The target was SH3 domain-binding glutamic acid-rich-like protein from Tenebrionidae: MVVKVYISRTSGDMEIKSRQQAVLQILDSKKIIHEVIDIAEEDNKEQKEFMQKNATSIGATAMEPNPVHSLPPQIFNDGEYCGDYDEFEMANENKDLDRFLKLVPEEVEIHTSTAEMKISSNQQEEINDT

The starting binder was a nanobody, numbered sequentially along its chain: QVQLVESGGGLVQPGGSLRLSCAASGRRFIIHHINWVRQPPGKGLEWVSGINPSGDRTVYADSVEGRFTIIRDNDKKMVYLQMTSLKTEDTAVYYCAKDVKYDPDGNPEIPSEGQGTQVTVSS

Predicted structure:
Amino acid sequence: MVVKVYISRTSGDMEIKSRQQAVLQILDSKKIIHEVIDIAEEDNKEQKEFMQKNATSIGATAMEPNPVHSLPPQIFNDGEYCGDYDEFEMANENKDLDRFLKLVPEEVEIHTSTAEMKISSNQQEEINDT
Amino acid sequence: QVQLVESGGGLVQPGGSLRLSCAASGRRFIIHHINWVRQPPGKGLEWVSGINPSGDRTVYADSVEGRFTIIRDNDKKMVYLQMTSLKTEDTAVYYCAKDVKYDPDGNPEIPSEGQGTQVTVSS
Repeated sequence: MVVKVYISRTSGDMEIKSRQQAVLQILDSKKIIHEVIDIAEEDNKEQKEFMQKNATSIGATAMEPNPVHSLPPQIFNDGEYCGDYDEFEMANENKDLDRFLKLVPEEVEIHTSTAEMKISSNQQEEINDT
Repeated sequence: QVQLVESGGGLVQPGGSLRLSCAASGRRFIIHHINWVRQPPGKGLEWVSGINPSGDRTVYADSVEGRFTIIRDNDKKMVYLQMTSLKTEDTAVYYCAKDVKYDPDGNPEIPSEGQGTQVTVSS
């Protein structure tokens, strides 16, 4: 499970640059392991297409209120979409960032039982014992 | 998980007004963008409007800009679509959704969260 932040280092939109910097600074300060993927790099063309197809939040800006494709930054956990800057920032302000990043199970797990949530916690503790 | 329930649809004459409501359940509603999409009779889905988590950024399709207003109340876990100057082409089933997925052809997919609410604009 690896948090991936899709960015564009060549963006001319200062709002996008500010958002990208804010996401990365928060992840660094909280010591959350992550990868940065620059969609402006030629070698990342497939990753750019992946982001554009799978990021459902547009991330509009004042300069681009109706973009053709979702705008960076976009946050994923491996192949699972987490959200855009607005959703990241709101999750961070509400102390919900670990769940937003899919680093911990949802409060009501996909399996929908309290016993399953408890089992997940025990597995984490067991891993630490080894 | 967020569950979304639409209401407020009905029959209205052209030029009339109607307010749709989207009631959310689940504690994580406030961190998500919320969208309205609609499906006119015999046609595919079209995106109508969206609002960011804090409510300070709104976006509208060209066909509704200036006539529709999206609003959210995070304390009440509600999103509204205030519709004015309604036209017969606004007739559709309206859905609210946190995620609007698009198929390979660029068309929105039917949201999985709600049943929708019917708006009919007719003389």

All structures and binding effects here were computed, not measured, and may be mistaken.

## Round 1: Arg27 and Ile30

Predicted affinity fell with p.Arg27Tyr/p.Ile30Leu. In the starting baseline, Arg27 had no steady partner and Ile30 only grazed target Met90 and Asn94. The variant could not be placed confidently, and those sparse contacts did not explain the loss.

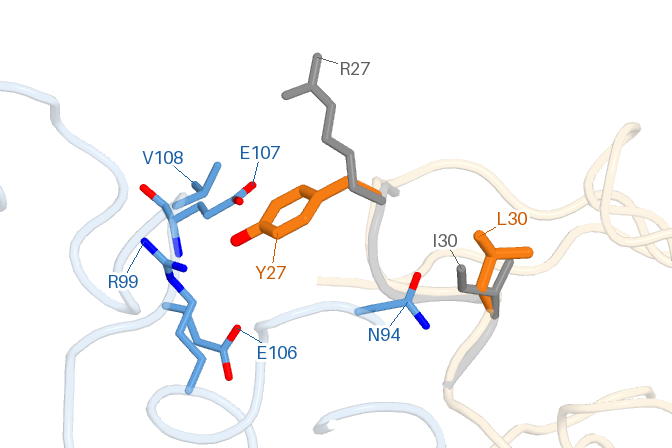
The swaps p.Arg27Tyr/p.Ile30Leu overlaid on the baseline pose near target Asn94, Arg99 and Glu106, with old side chains gray, new ones orange and target residues blue. In every panel, a dashed line is a polar contact in that particular model; the text counts only contacts that most of the models share.

## Round 2: Arg28

The swap p.Arg28Lys was computed to be unfavorable. Arg28 had formed salt bridges with target Asp96 and Glu106. Lysine kept the charge but may have spanned the two acids less well, though its pose was uncertain.

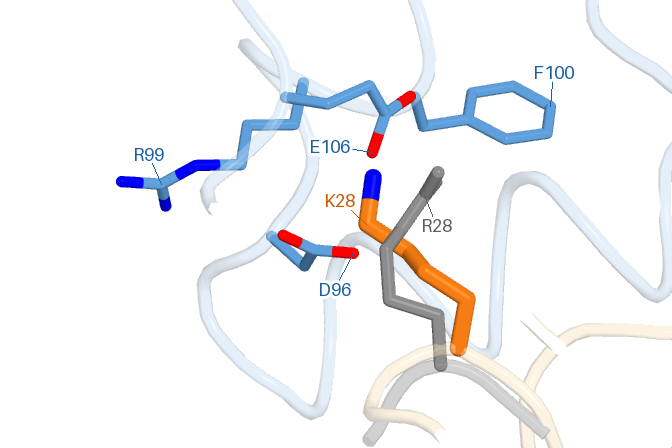
The swap p.Arg28Lys overlaid on the baseline pose near target Asp96 and Glu106.

## Round 3: Asn52

With p.Asn52Asp, predicted affinity was lower. Asn52 had packed against target Asp86 and hydrogen-bonded to it. No reliable pose emerged, but replacing a donor amide with a carboxylate plausibly set two negative charges together.

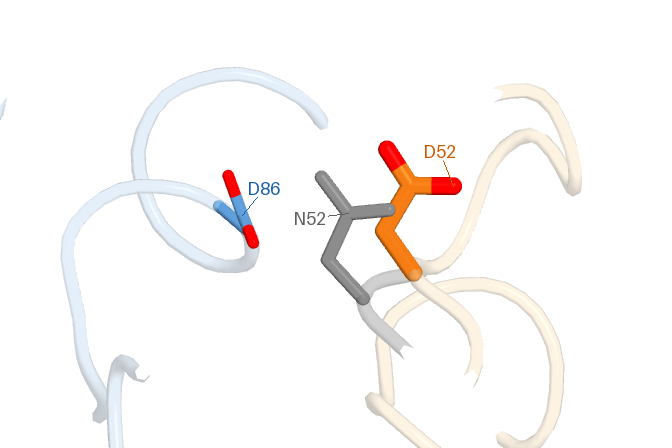
The swap p.Asn52Asp beside target Asp86.

## Round 4: Ile31

The swap p.Ile31Met lowered predicted affinity. Ile31 had rested on Met90 and Ala91 in a target helix. Flexible methionine may have covered this patch less firmly, although its placement was unresolved.

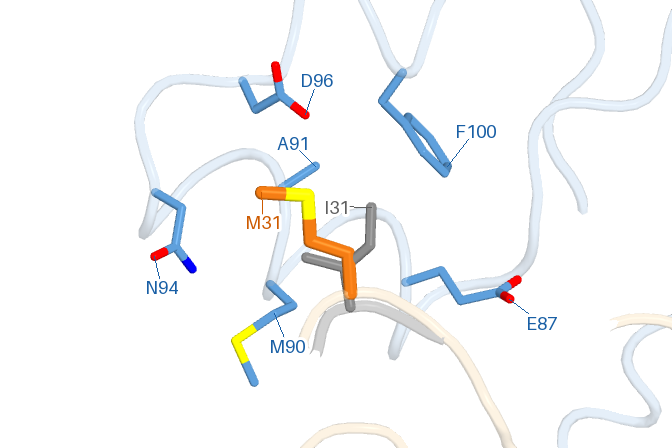
The swap p.Ile31Met near target Met90 and Ala91.

## Round 5: Arg27 and His33

The pair p.Arg27His/p.His33Tyr was computed to be unfavorable. Arg27 had lacked a steady contact, whereas His33 had nestled against target Asp84, Asp86 and Glu87, hydrogen-bonding to Asp84 and, through a backbone bond, Glu87. Tyrosine may have fitted poorly, but the pose was uncertain and neither swap was isolated.

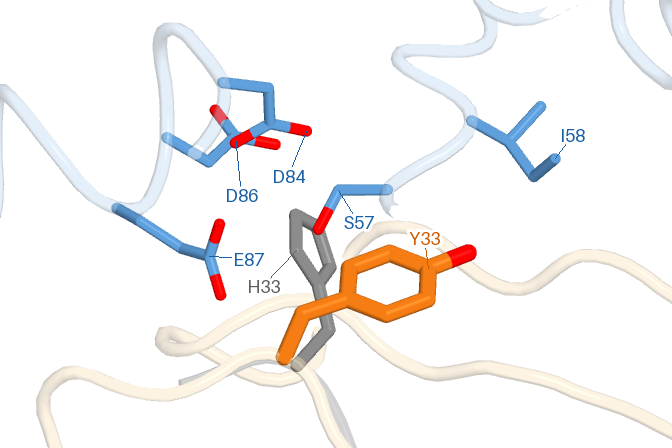
The swap p.His33Tyr among target Asp84, Asp86 and Glu87.

## Round 6: Arg57

After p.Arg57Thr, predicted affinity fell. Arg57 had formed a salt bridge with target Glu15, despite lying near the like charge of target Arg19. Threonine probably lacked the reach for this surface, though no dependable pose showed it.

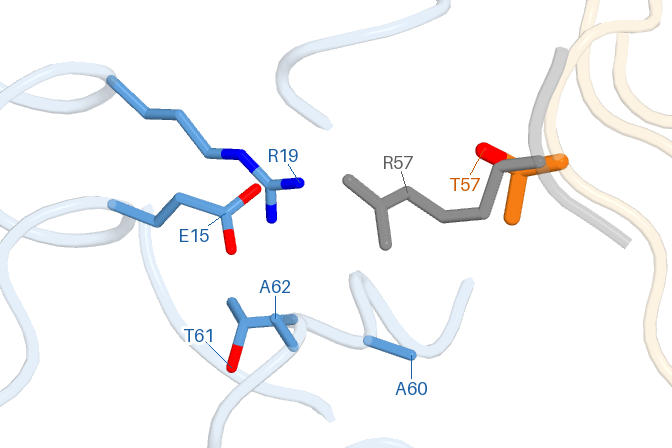
The swap p.Arg57Thr near target Glu15 and Arg19.

## Round 7: His33

Predicted affinity was lower for p.His33Met. The new contacts were uncertain, but methionine could not reproduce histidine's hydrogen bond to target Asp84. Together with round 5, this suggested that the acidic patch preferred a compact polar ring.

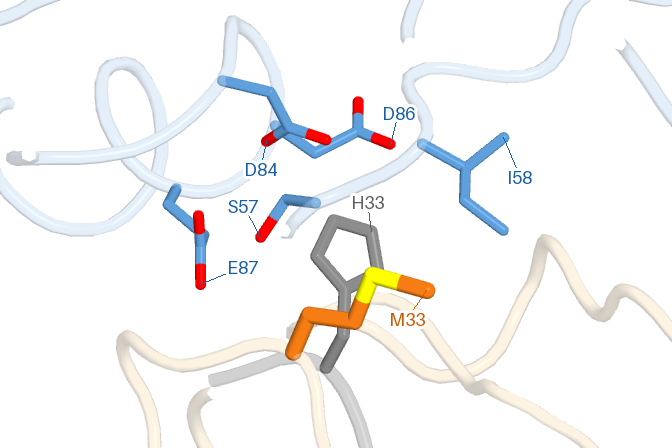
The swap p.His33Met among target Asp84, Asp86 and Glu87.

## Round 8: Asn52 and Arg57

Combining p.Asn52Lys/p.Arg57Gln lowered predicted affinity. The swaps removed the amide bonded to target Asp86 and the charge paired with target Glu15. Lysine beside an acid might have seemed attractive, yet the variant had no reliable pose, and the two effects could not be separated.

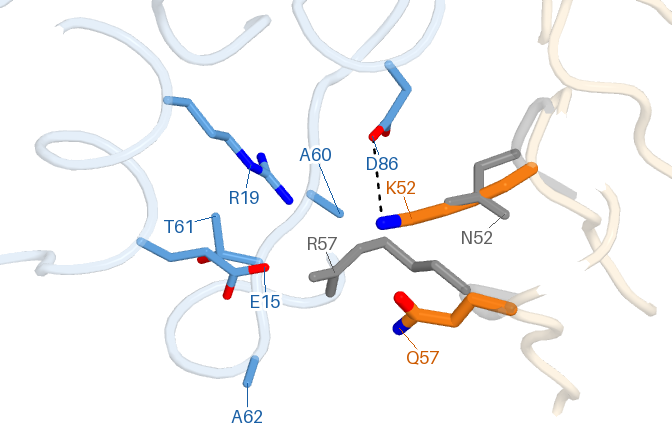
The swaps p.Asn52Lys/p.Arg57Gln near target Asp86, Glu15 and Arg19.

## Round 9: Asn52

The swap p.Asn52His was computed to be unfavorable. Histidine could in principle have kept the hydrogen bond to target Asp86, but its placement was doubtful. All three replacements of Asn52 were consistent with a preference for a small, neutral amide.

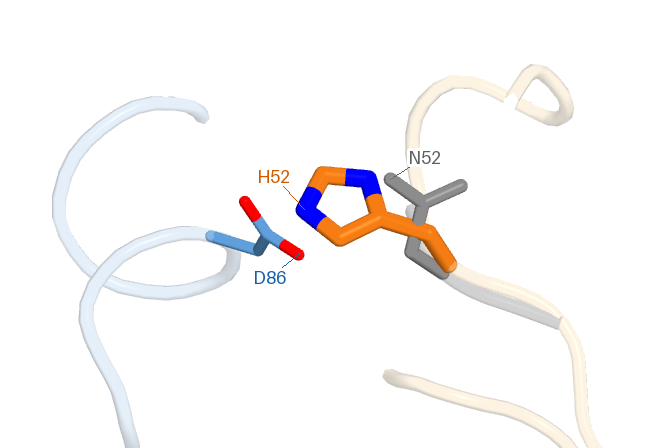
The swap p.Asn52His overlaid on the baseline pose beside target Asp86.

## Round 10: Ser54

With p.Ser54Asp, predicted affinity fell, leaving the starting design as the baseline. Ser54 had only brushed target Met90, and the variant's pose was unsettled, so contacts explained little. Added negative charge may have suited this acidic face poorly.

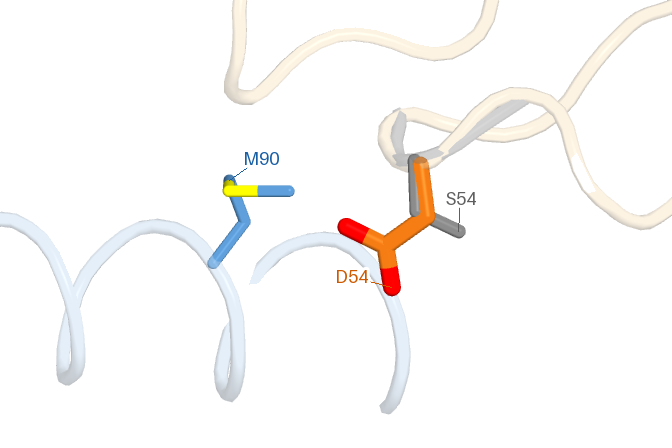
The swap p.Ser54Asp overlaid on the baseline pose beside target Met90.

## Round 11: Arg28 and Ile31

With p.Arg28Thr/p.Ile31Tyr, predicted affinity rose sharply, and this variant became the baseline. Thr28 gave up the salt bridges to target Asp96 and Glu106 and instead lay against Arg99 and Glu106. Tyr31 kept the packing on target Met90 and Ala91, extended it to Asn94 and Asp96, and hydrogen-bonded to Asp96. Its broad ring and polar tip plausibly suited a greasy patch with a polar rim.

The pose also shifted. Binder His32 gained a hydrogen bond to target Glu87 and contact with Phe100, while binder His33 reached target Ser57. Binder Arg57 left target Glu15 and Arg19, and binder Asp99 lost its hydrogen bond to target Thr56. Neither swap could be credited alone.

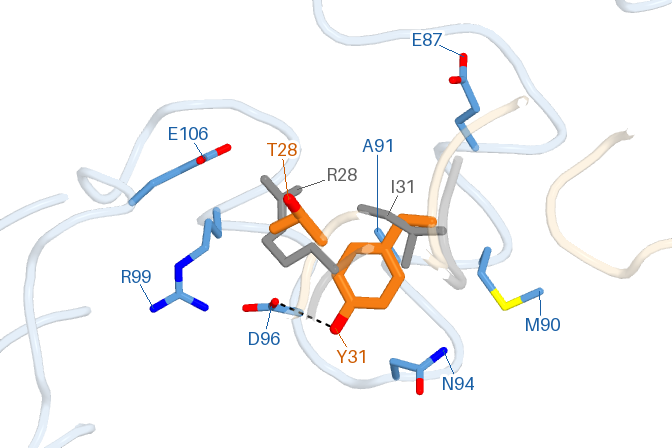
The swaps p.Arg28Thr/p.Ile31Tyr near target Met90, Asn94, Asp96, Arg99 and Glu106.

## Round 12: His32 and His33

Predicted affinity was far lower for p.His32Arg/p.His33Ser. His32 had engaged target Glu87 and Phe100, while binder His33 had bonded to target Asp84 and touched Ser57, Ile58 and Glu87. Losing both rings probably disrupted this mix of packing and hydrogen bonding, although the variant could not be positioned reliably.

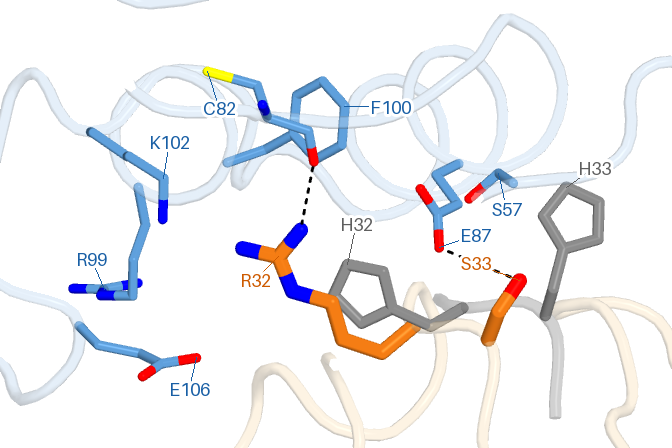
The swaps p.His32Arg/p.His33Ser near target Ser57, Glu87 and Phe100.

## Round 13: Tyr31

The swap p.Tyr31His was computed to be strongly unfavorable. Tyr31 had stretched from target Met90 and Ala91 to Asn94 and Asp96. Histidine's pose was uncertain, but its smaller, more polar ring probably could not both cover that surface and reach the acid.

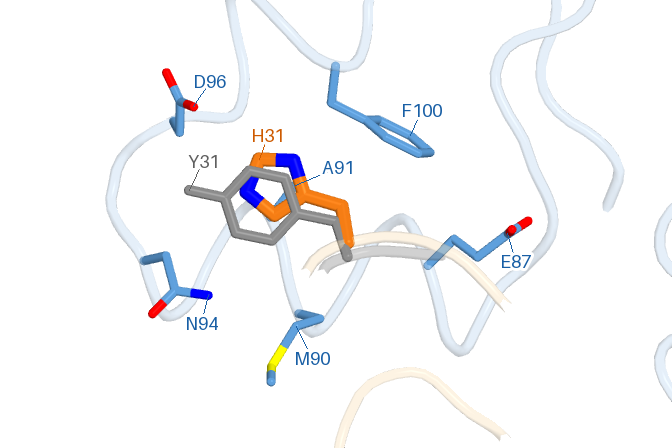
The swap p.Tyr31His near target Met90, Ala91, Asn94 and Asp96.

## Round 14: Asp99

Predicted affinity rose with p.Asp99Asn, which joined the baseline. Asp99 had sat near the like charge of target Glu87. Asn99 hydrogen-bonded to the backbone of target Asn54 and Thr56 and to the Thr56 side chain, and leaned on target Tyr81. The amide probably relieved repulsion while supplying a donor.

Backbone hydrogen bonds also appeared from binder Arg27 and Thr28 to target Glu106, and from binder Val100 to target Thr56.

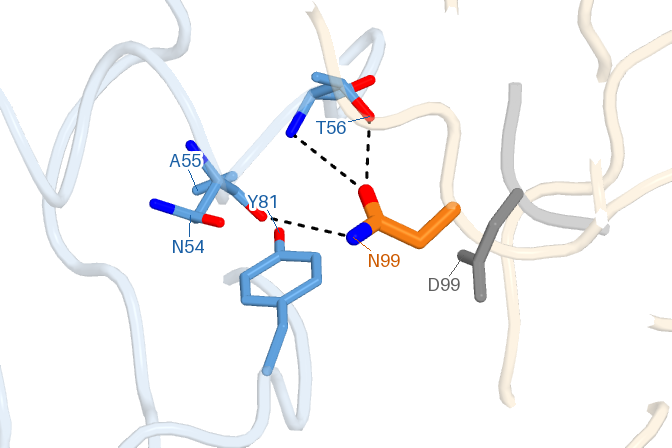
The swap p.Asp99Asn near target Asn54, Thr56 and Tyr81.

## Round 15: Arg57 and Val100

For p.Arg57Lys/p.Val100Ile, predicted affinity was lower, so the baseline stood. Arg57 had by now been hydrogen-bonding to the backbone of target Ile58 and Pro65, whereas lysine merely skimmed Ile58 and Ala60. Binder Ile100 kept the backbone bond to target Thr56 and added packing there. The loss of arginine's bonds may have outweighed that addition.

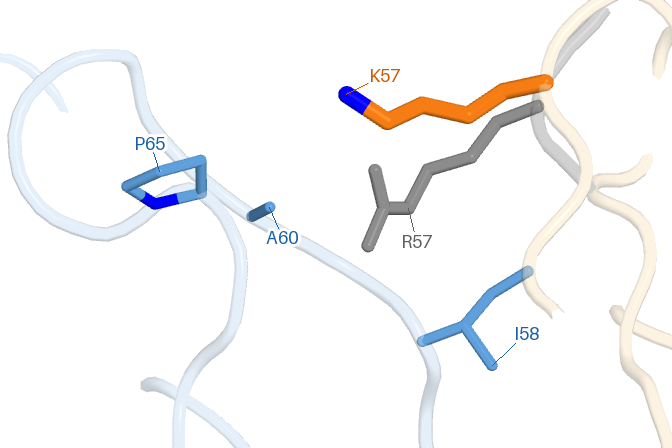
The swap p.Arg57Lys near target Ile58, Ala60 and Pro65.

## Round 16: Asn35

The swap p.Asn35His was computed to be favorable and was carried forward. Asn35 had scarcely reached target Ile58, whereas His35 pressed against target Thr56 and hydrogen-bonded to its backbone. The larger ring apparently bridged a gap to this loop.

Binder Asn52 and Arg57 also gained packing against target Ile58. In exchange, target Thr56 lost its side-chain hydrogen bond with binder Asn99 and its packing with binder Tyr102.

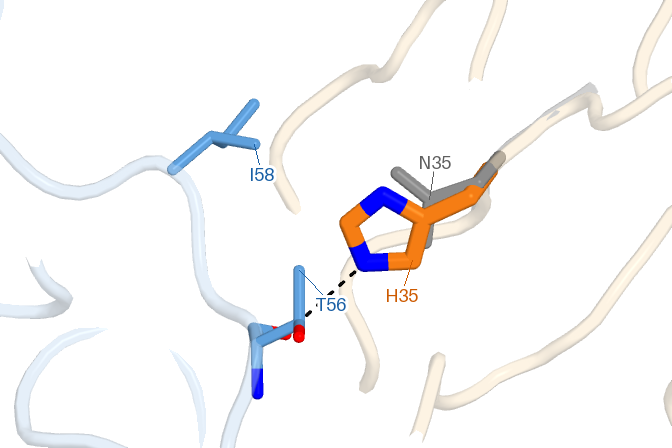
The swap p.Asn35His near target Thr56 and Ile58.

## The resulting design

The best design carried p.Arg28Thr/p.Ile31Tyr/p.Asn35His/p.Asp99Asn. Its predicted affinity was far higher than the starting design's, and its interface was modelled with confidence.

Its sequence was: QVQLVESGGGLVQPGGSLRLSCAASGRTFIYHHIHWVRQPPGKGLEWVSGINPSGDRTVYADSVEGRFTIIRDNDKKMVYLQMTSLKTEDTAVYYCAKNVKYDPDGNPEIPSEGQGTQVTVSS

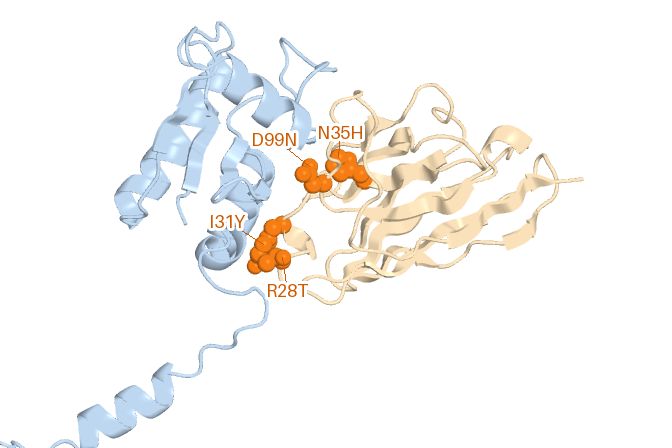
The whole final complex, with the target pale blue, the binder pale orange and the side chains changed from the start as orange spheres.

Against the target's helices, the predictions favored rings that both packed and hydrogen-bonded. Binder Tyr31 covered target Met90 and Ala91 and reached Asp96, while binder His32 and His33 engaged target Glu87 and the nearby loop residue Asp84. Binder Thr28 bonded to target Glu106, though it was only tested alongside Tyr31.

Along the target stretch from Asn54 to Pro65, they favored side chains able to bond to exposed backbone: binder His35, neutral Asn99 and long Arg57, supported by the compact Asn52 against target Ile58.

The predictions argued against acidic side chains at binder positions 52, 54 and 99, methionine or histidine at 31, replacing His33, and shortening Arg57. Positive charge alone was not enough, since lysine did not stand in for arginine at binder position 28 or, in a paired swap, at 57. This acidic target appeared to want well-placed hydrogen-bond donors on side chains that also fitted its surface.